# Sequence edits in a nanobody designed against methionine--tRNA ligase subunit beta

Target, methionine--tRNA ligase subunit beta: MKEIIAFSDFEKLDMRVGKLIKVEDVPKTKKLYKIQVDIKDRQIQTVSSLKDYYTKEELEGKLIVVLINLKPTTFYGEKSEGMLLCAEHGDKCVLLTPEKSIELGAHIT

Starting nanobody, numbered sequentially along the chain: DVQLQASGGGSVQAGGSLRLSCVASQNIFTDYVSGWYRQVPGSQRERVALIYKELTDYAGSVEGRFTISRDNAKNSIYLQMNNLKPEDSAVYYCRAAELGTYWGQGTQVTVSS

Structure prediction before any mutation:
């Protein structure tokens, strides 16, 4: 079990509803996509290990939850500016999505 | 329920042009990630063009020859296909997606040498 945290620790996370726009392979990798994500006030790039779980067609247009205030990092020369939230169990990875349509950039609370 | 209807396919000689149209039953192209896909029998469907707000993107094989556009007043997207090649022959489908994914019925494009 992870450490118990205060509510103020949760409030530090900047998580938003975003929309996946453009999905491309990351060259010389077998598992990575680079994805443009619209969060309303801007578009950010994420690099995510989703090839084993989703086709590009399945991802294009999908509403998701993205954490946008992690330190940016680089994977195989591609900048990742956010992390898509997934539920993982065994060899499954399933993206979290809002149950209903909601404005892009909506905060997660 | 959202329905998409694609049209404008046909036969043309290499070097010719065609314009595909896709009409939606509701005003969805303002917000949905939309585009055109094509499929040759026995192959996987491939994305040809995508439009979302001001962003457009194209498959490398059609870049410079095809143009996607949107008319929100007519609930429509279009694919202008110029300098057509026999390799462009396929069934073309329009698609729009957000929470749900919607496909038009196919429209056949045949390009002869």
């Amino acid at each position: 079990m992870k450490e118990i945290i205060a509510f103020s620790d949760f409030e530090k996370l900047d998580m938003r509803v975003g929309k996946l726009i453009k999905v491309e392979d990351v060259p010389k990798t077998k598992k990575l996509y680079k994805i443009q994500v619209d969060i309303k006030d801007r578009q950010i790039q994420t690099v995510s290990s989703l090839k084993d779980y989703y086709t590009k067609e399945e991802l294009e247009g999908k509403l998701i939850v993205v954490l946008i205030n992690l330190k940016p990092t680089t994977f195989y020369g591609e900048k990742s500016e956010g992390m898509l939230l997934c539920a993982e169990h065994g060899d499954k990875c399933v993206l979290l999505t809002p149950e209903k349509s909601i404005e892009l950039g909506a905060h997660i609370t | 329920d959202v329905q998409l209807q694609a049209s404008g396919g046909g036969s043309v000689q290499a070097g010719g042009s065609l314009r595909l149209s896709c009409v939606a039953s509701q005003n969805i192209f303002t917000d949905y990630v939309s585009g055109w896909y094509r499929q040759v029998p026995g192959s996987q469907r491939e994305r040809v063009a995508l439009i979302y707000k001001e962003l457009t993107d194209y498959a490398g094989s059609v870049e410079g020859r095809f143009t996607i556009s949107r008319d929100n007043a007519k609930n429509s997207i279009y694919l202008q296909m110029n300098n057509l090649k026999p390799e462009d022959s396929a069934v073309y489908y329009c698609r729009a997606a957000e929470l749900g994914t919607y496909w038009g019925q196919g429209t056949q494009v045949t390009v002869s040498s």

All structures and binding effects described here are computed, and none is measured in an experiment.

1. If Y32F in CDR1 and Y52W in CDR2 are introduced, predicted binding is weaker than for the parent, the best design so far. In the parent, binder Y52 lies against target K19, I21 and D38 and hydrogen-bonds to D38, whereas binder Y32 makes no lasting contact. The mutant cannot be placed reliably on the target. Tryptophan is bulkier and lacks the hydroxyl, so it may fit this site poorly, though Y32F could contribute.

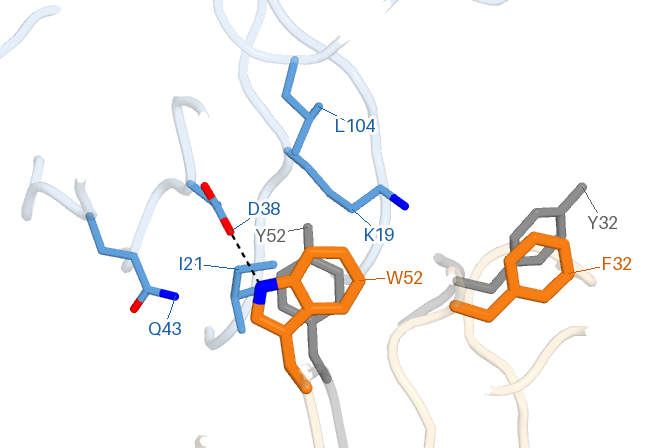
Binder edits Y52W and Y32F with target K19, I21 and D38, showing old side chains in gray, new ones in orange and target residues in blue. Throughout, dashed lines are the polar contacts of just the one model drawn; the description keeps to bonds found in a majority of the models.

2. The mutant with S34A in CDR1 and E98D and G100K in CDR3 improves modelled binding. The shorter D98 keeps the salt bridge to target K19 and the packing on L63 but drops a hydrogen bond to target S101, which binder L99 also stops touching. Binder positions 34 and 100 make no steady contact before or after. The contacts do not explain the gain, and no single edit can be credited. All three carry forward.

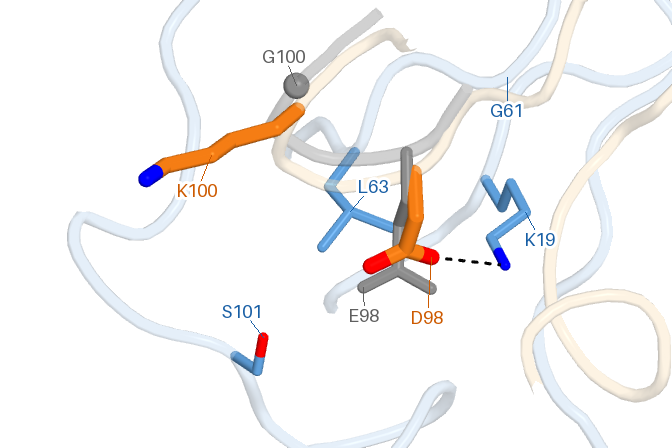
Binder edits E98D and G100K with target K19, L63 and S101.

3. Predicted affinity for D98G falls sharply. Glycine gives up the salt bridge to target K19 and only grazes target G61, K62 and L63, although binder L99 regains target S101. The missing charge pair is a likely cause, perhaps along with a more flexible CDR3.

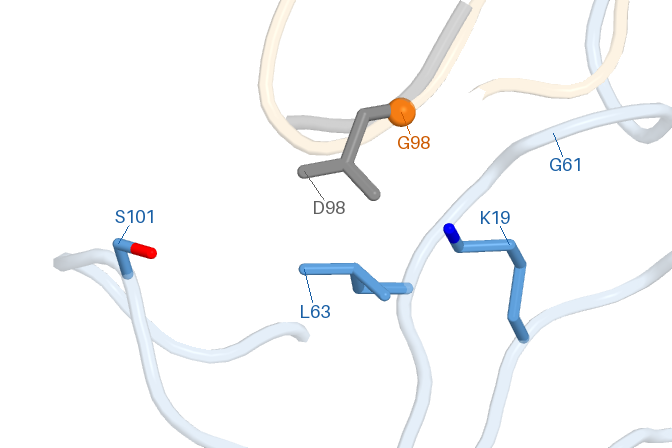
Binder edit D98G with target K19, G61 and L63.

4. With D57V in CDR2 and A97S and L99R in CDR3, binding is expected to be greatly impaired. No dependable complex emerges. Valine cannot replace the salt bridge from binder D57 to target K22, and arginine brings a positive charge to where binder L99 rests on target L63 and K100. Either could matter, as could the change at binder A97, which only brushes the target.

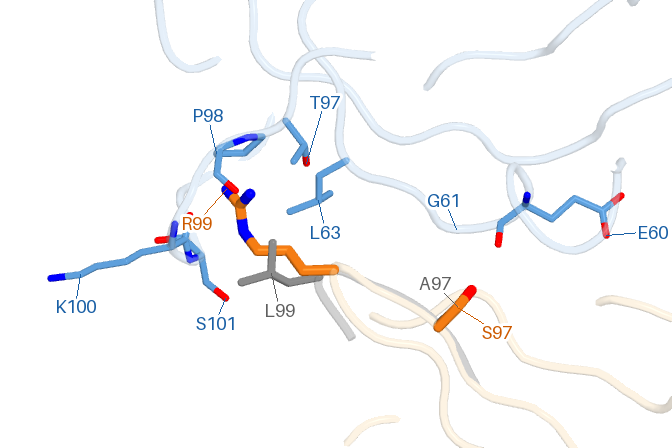
Binder edits L99R and A97S, laid onto the parent's pose, with target E60, G61, L63 and K100.

5. Relative to the parent, A97R with L99F greatly reduces computed binding. Where alanine hardly reached the target, R97 hydrogen-bonds to the backbone of target E58 and E60 and packs on G61 and K62, but its charge sits near the like charge of K62. Binder F99 leaves target L63 and lies against target E99, K100 and S101. The salt bridge from binder R45 to target E57 disappears, as does packing by binder R95 and D98. Repulsion and these losses may outweigh the new contacts.

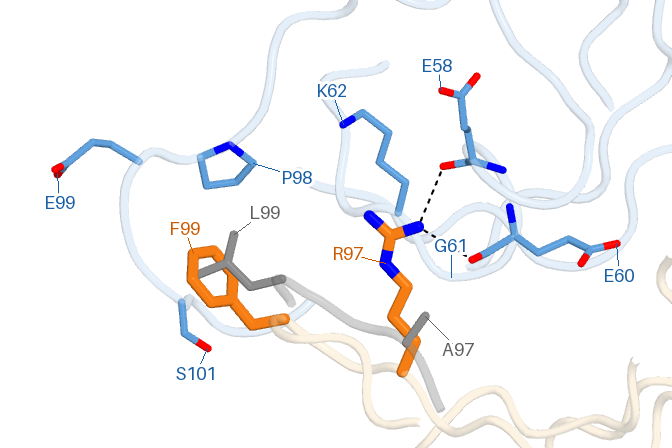
Binder edits L99F and A97R with target E58, E60, K62, E99 and S101.

6. Modelled affinity drops steeply for Y32S in CDR1 with Y52F and L55F in CDR2. Binder F52 keeps the tyrosine's packing but cannot hydrogen-bond to target D38, and position 32 remains marginal. The larger F55 reaches target K22 as well as I21. Binder L50 moves from target I21 and E60 to K22, R47 gains contacts, and D98 leaves target L63. The lost hydrogen bond and the rearranged packing are both plausible causes.

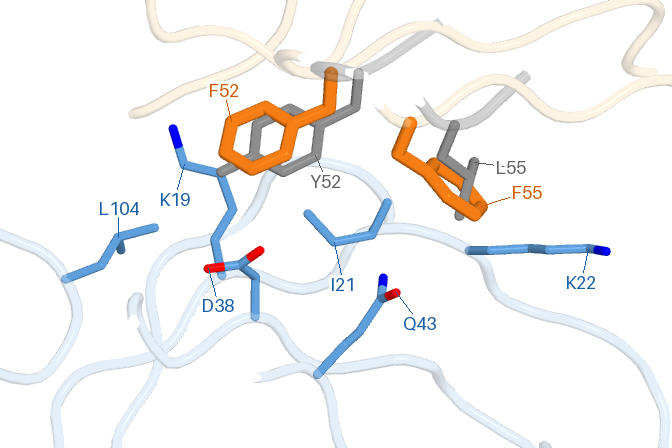
Binder edits Y52F and L55F with target K19, I21, K22 and D38.

7. If T30S in CDR1 and K100H in CDR3 are introduced, the prediction is for weaker binding. Neither binder position touches the target consistently in either design, so the contacts offer no explanation.

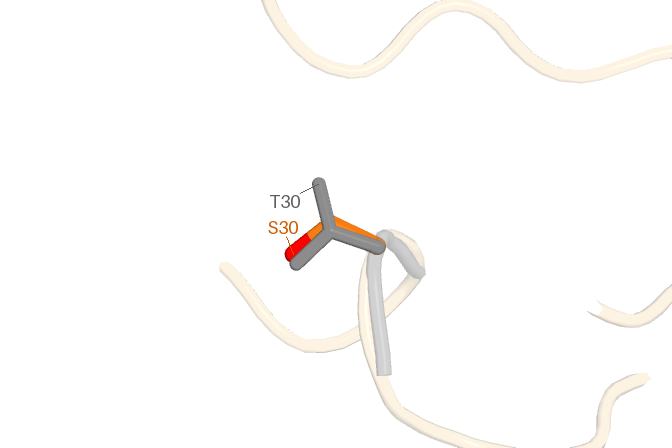
Binder edit T30S, with no target residue near enough to be drawn.

8. The D98E and L99T mutant reduces predicted binding. Binder E98 still pairs with target K19 and packs on L63. T99, however, scarcely reaches L63, whereas leucine lay against both it and target K100. A smaller, more polar side chain probably covers this patch less well, although the longer acid may share responsibility.

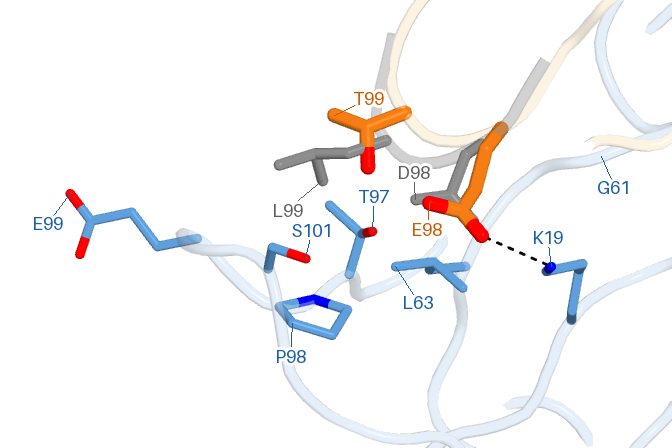
Binder edits D98E and L99T with target K19 and L63.

9. Computed affinity for D31T stays about the same, and the parent is retained. This CDR1 residue hydrogen-bonds to target K19 through its backbone, which threonine does too. That may be why its negative charge is dispensable here.

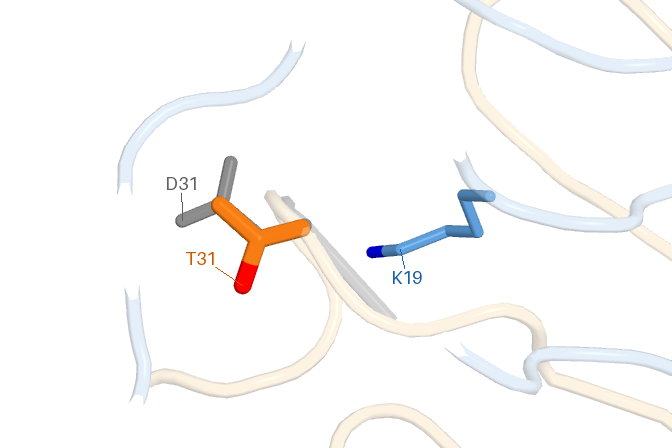
Binder edit D31T with target K19.

10. With Y52F and D57E, binding is expected to be much poorer. The mutant has no trustworthy docking position. Phenylalanine removes the hydroxyl that can bond to target D38, while glutamate keeps the charge that pairs with target K22 but lengthens its reach. The two effects cannot be separated.

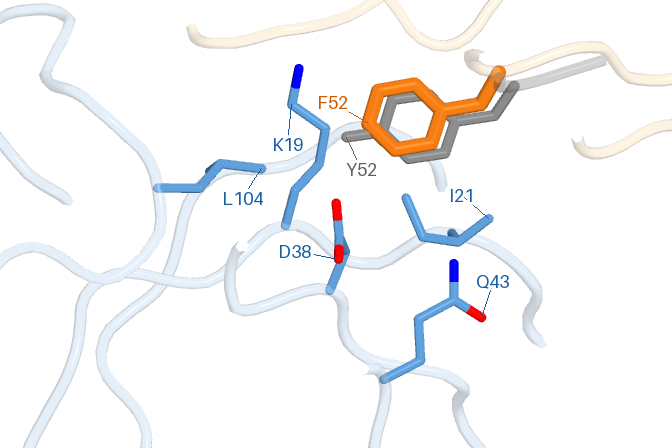
Binder edit Y52F with target K19, I21 and D38.

11. Combining D31T with L55V improves modelled binding. Binder T31 preserves the backbone hydrogen bond to target K19, and V55 only skims target I21 and Q43, whereas leucine packed on I21. Because D31T alone is about neutral, the gain probably comes from L55V or from the pairing, though reduced contact does not account for it. Both edits carry forward.

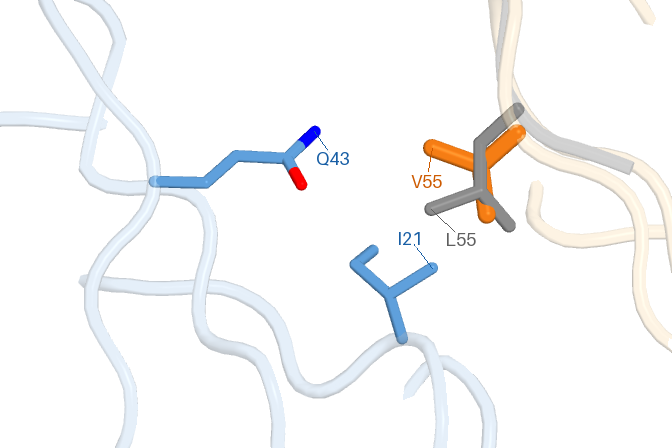
Binder edit L55V with target I21 and Q43.

12. Predicted affinity for V33I in CDR1 with L99K in CDR3 goes far down. The arrangement of the complex becomes uncertain. In the parent, binder V33 fits against target K19 and G61, where an extra carbon may crowd it. Binder L99 lies on target L63, E99 and K100, and a charged lysine may be a poor replacement for that nonpolar packing.

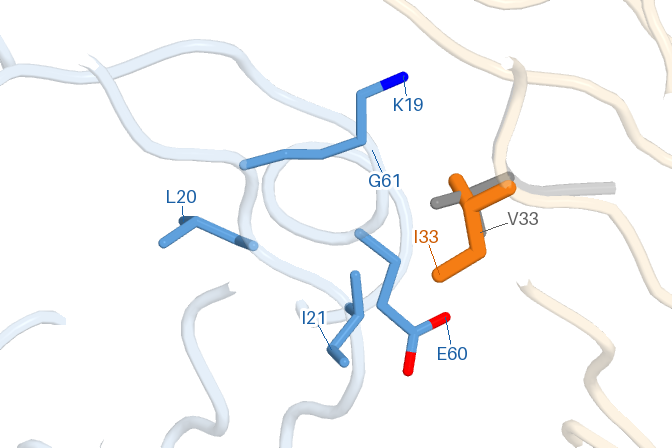
Binder edit V33I with target K19, I21 and G61.

13. If T31D, D98E and K100G restore three starting residues, computed binding is greatly impaired. Yet the bonds to target K19 persist, binder E98 and L99 regain target S101, and binder V33 adds target I21. Binder position 100 stays out of contact. Extra contacts evidently need not improve a design. Glycine might loosen CDR3, but this is not tested alone.

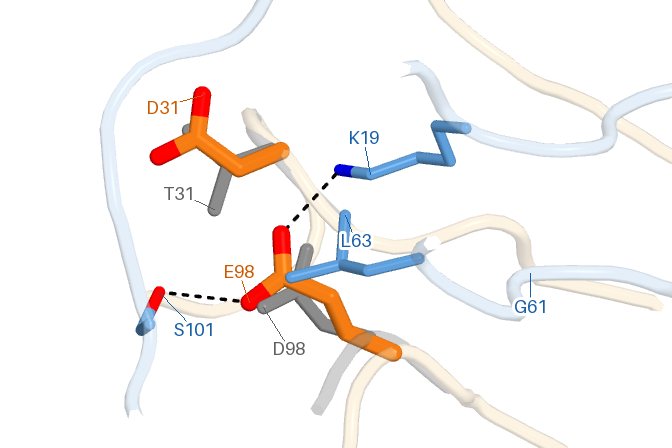
Binder edits D98E and T31D with target K19, L63 and S101.

14. The mutant with L50R and V55A in CDR2 and A97F in CDR3 sharply reduces predicted binding. No convincing binding mode is found. Binder L50 normally packs on target I21 and E60, and arginine may suit the hydrophobic I21 poorly despite the nearby acid. The other two positions make only slight contact in the parent, but phenylalanine could be too large beside target E60 and G61.

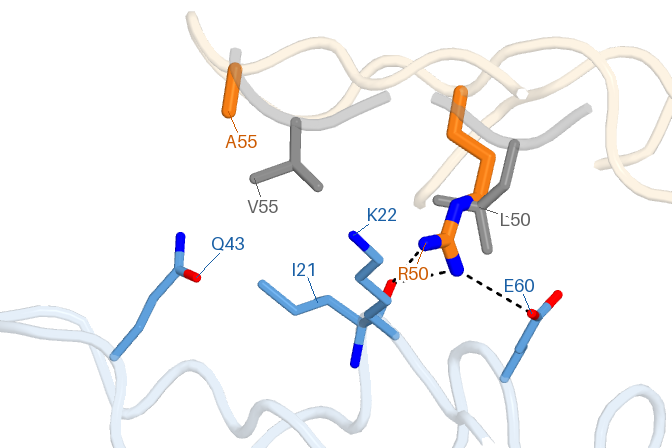
Binder edits L50R and V55A with target I21, Q43 and E60.

15. Expected affinity for A97T with D98N is far lower. The model does not settle on a reliable complex. Asparagine resembles aspartate in size but cannot form a salt bridge with target K19, so the result agrees with D98G in suggesting that charge matters. Branching at binder position 97 may also contribute.

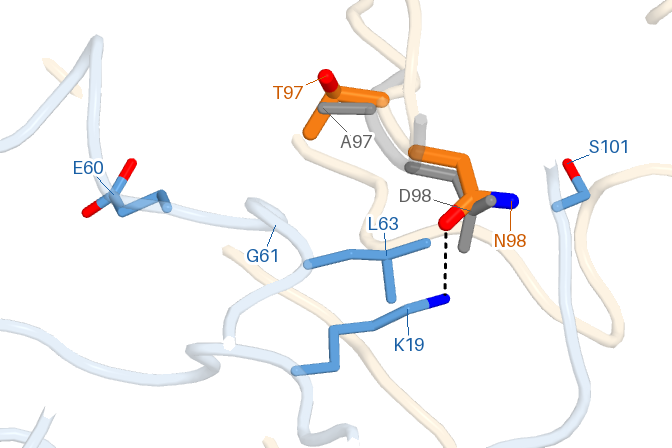
Binder edits D98N and A97T with target K19, E60, G61 and L63.

16. If R95K is introduced in CDR3, modelled binding weakens. Lysine keeps the hydrogen bonds to the backbone of target E57 and E60 and exchanges packing on E57 for a salt bridge. Meanwhile, binder framework residue R45 loses its own salt bridge to E57. Arginine may be better because it lets both binder residues engage this acid.

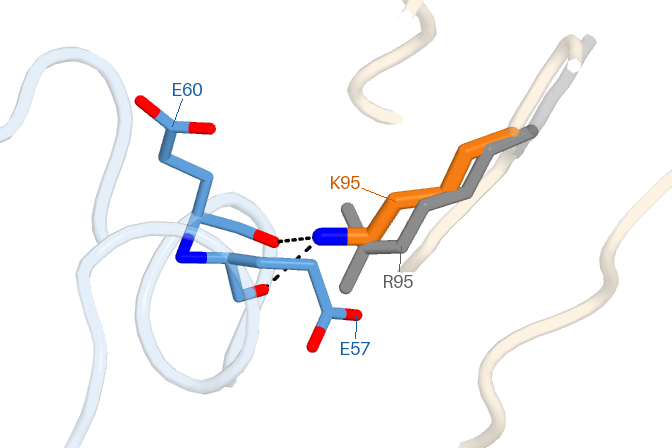
Binder edit R95K with target E57 and E60.

17. Y52H alone greatly reduces computed binding. The mutant's placement on the target is unresolved. Histidine can form hydrogen bonds, but its smaller ring probably cannot both cover target K19 and I21 and reach D38 as tyrosine does.

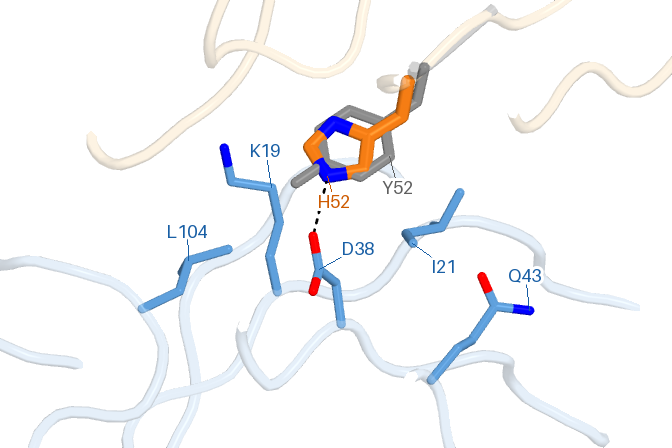
Binder edit Y52H with target K19, I21 and D38.

18. Predicted affinity for T101V goes up, and the edit carries forward. Neither side chain at this CDR3 position makes steady contact with the target. Replacing a hydroxyl with a methyl might favor the bound loop shape, but the contacts do not reveal the cause.

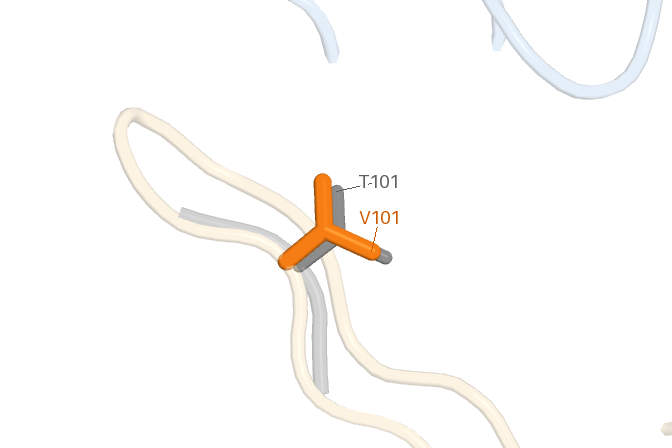
Binder edit T101V, with no target residue near enough to be drawn.

19. With Y52F, D57E and L99K, binding is predicted to be much weaker. No well-defined complex is obtained. The edits alter the binder residues that bond to target D38, pair with target K22 and pack on target L63. The first two already fare badly together on an earlier parent, so the share due to L99K is unknown.

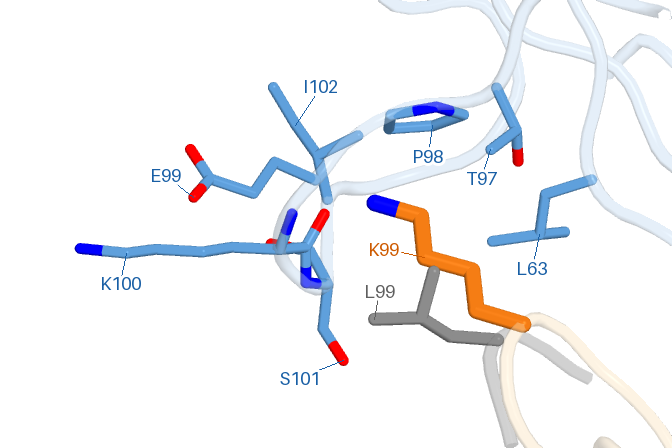
Binder edit L99K, laid onto the parent's pose, with target L63, E99 and K100.

The best design is mutant 18, which carries D31T, S34A, L55V, E98D, G100K and T101V. Its interface is modelled with confidence, and its predicted binding is far better than that of the starting nanobody.

Final sequence: DVQLQASGGGSVQAGGSLRLSCVASQNIFTTYVAGWYRQVPGSQRERVALIYKEVTDYAGSVEGRFTISRDNAKNSIYLQMNNLKPEDSAVYYCRAADLKVYWGQGTQVTVSS

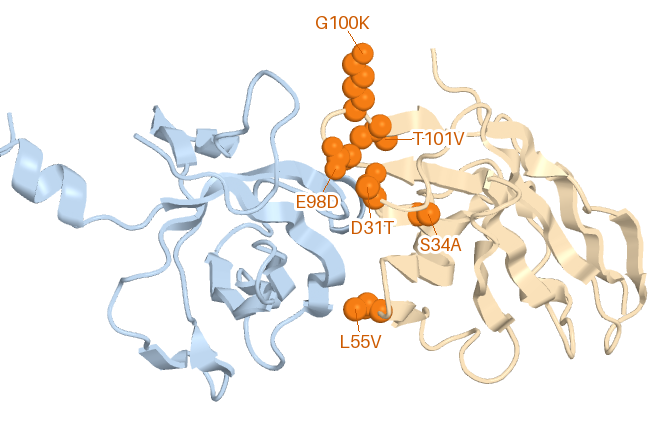
The final complex, with the target in pale blue, the binder in pale orange and side chains that differ from the start as orange spheres.

The predictions favor a binder that matches the target's charges around a modest hydrophobic patch. Binder D98 and D57 pair with target K19 and K22, while binder R45, R47 and K53 pair with target E57, E60 and D38, respectively. Framework Y37 and W103 add packing on target E57. Single edits give the clearest support for tyrosine at binder position 52, arginine at 95 and an acid at 98, where the best designs use aspartate.

Combined edits suggest, less firmly, keeping nonpolar V33, L50 and L99 against target G61, I21 and L63, respectively, with a small alanine at binder position 97 and valine at 55. Binder position 31 bonds through its backbone and accepts aspartate or threonine. Away from the contacts, the predictions favor binder V101 and possibly K100. They argue against removing the acid at 98, replacing Y52, adding bulk or positive charge at the nonpolar positions, and judging an edit only by the contacts it adds.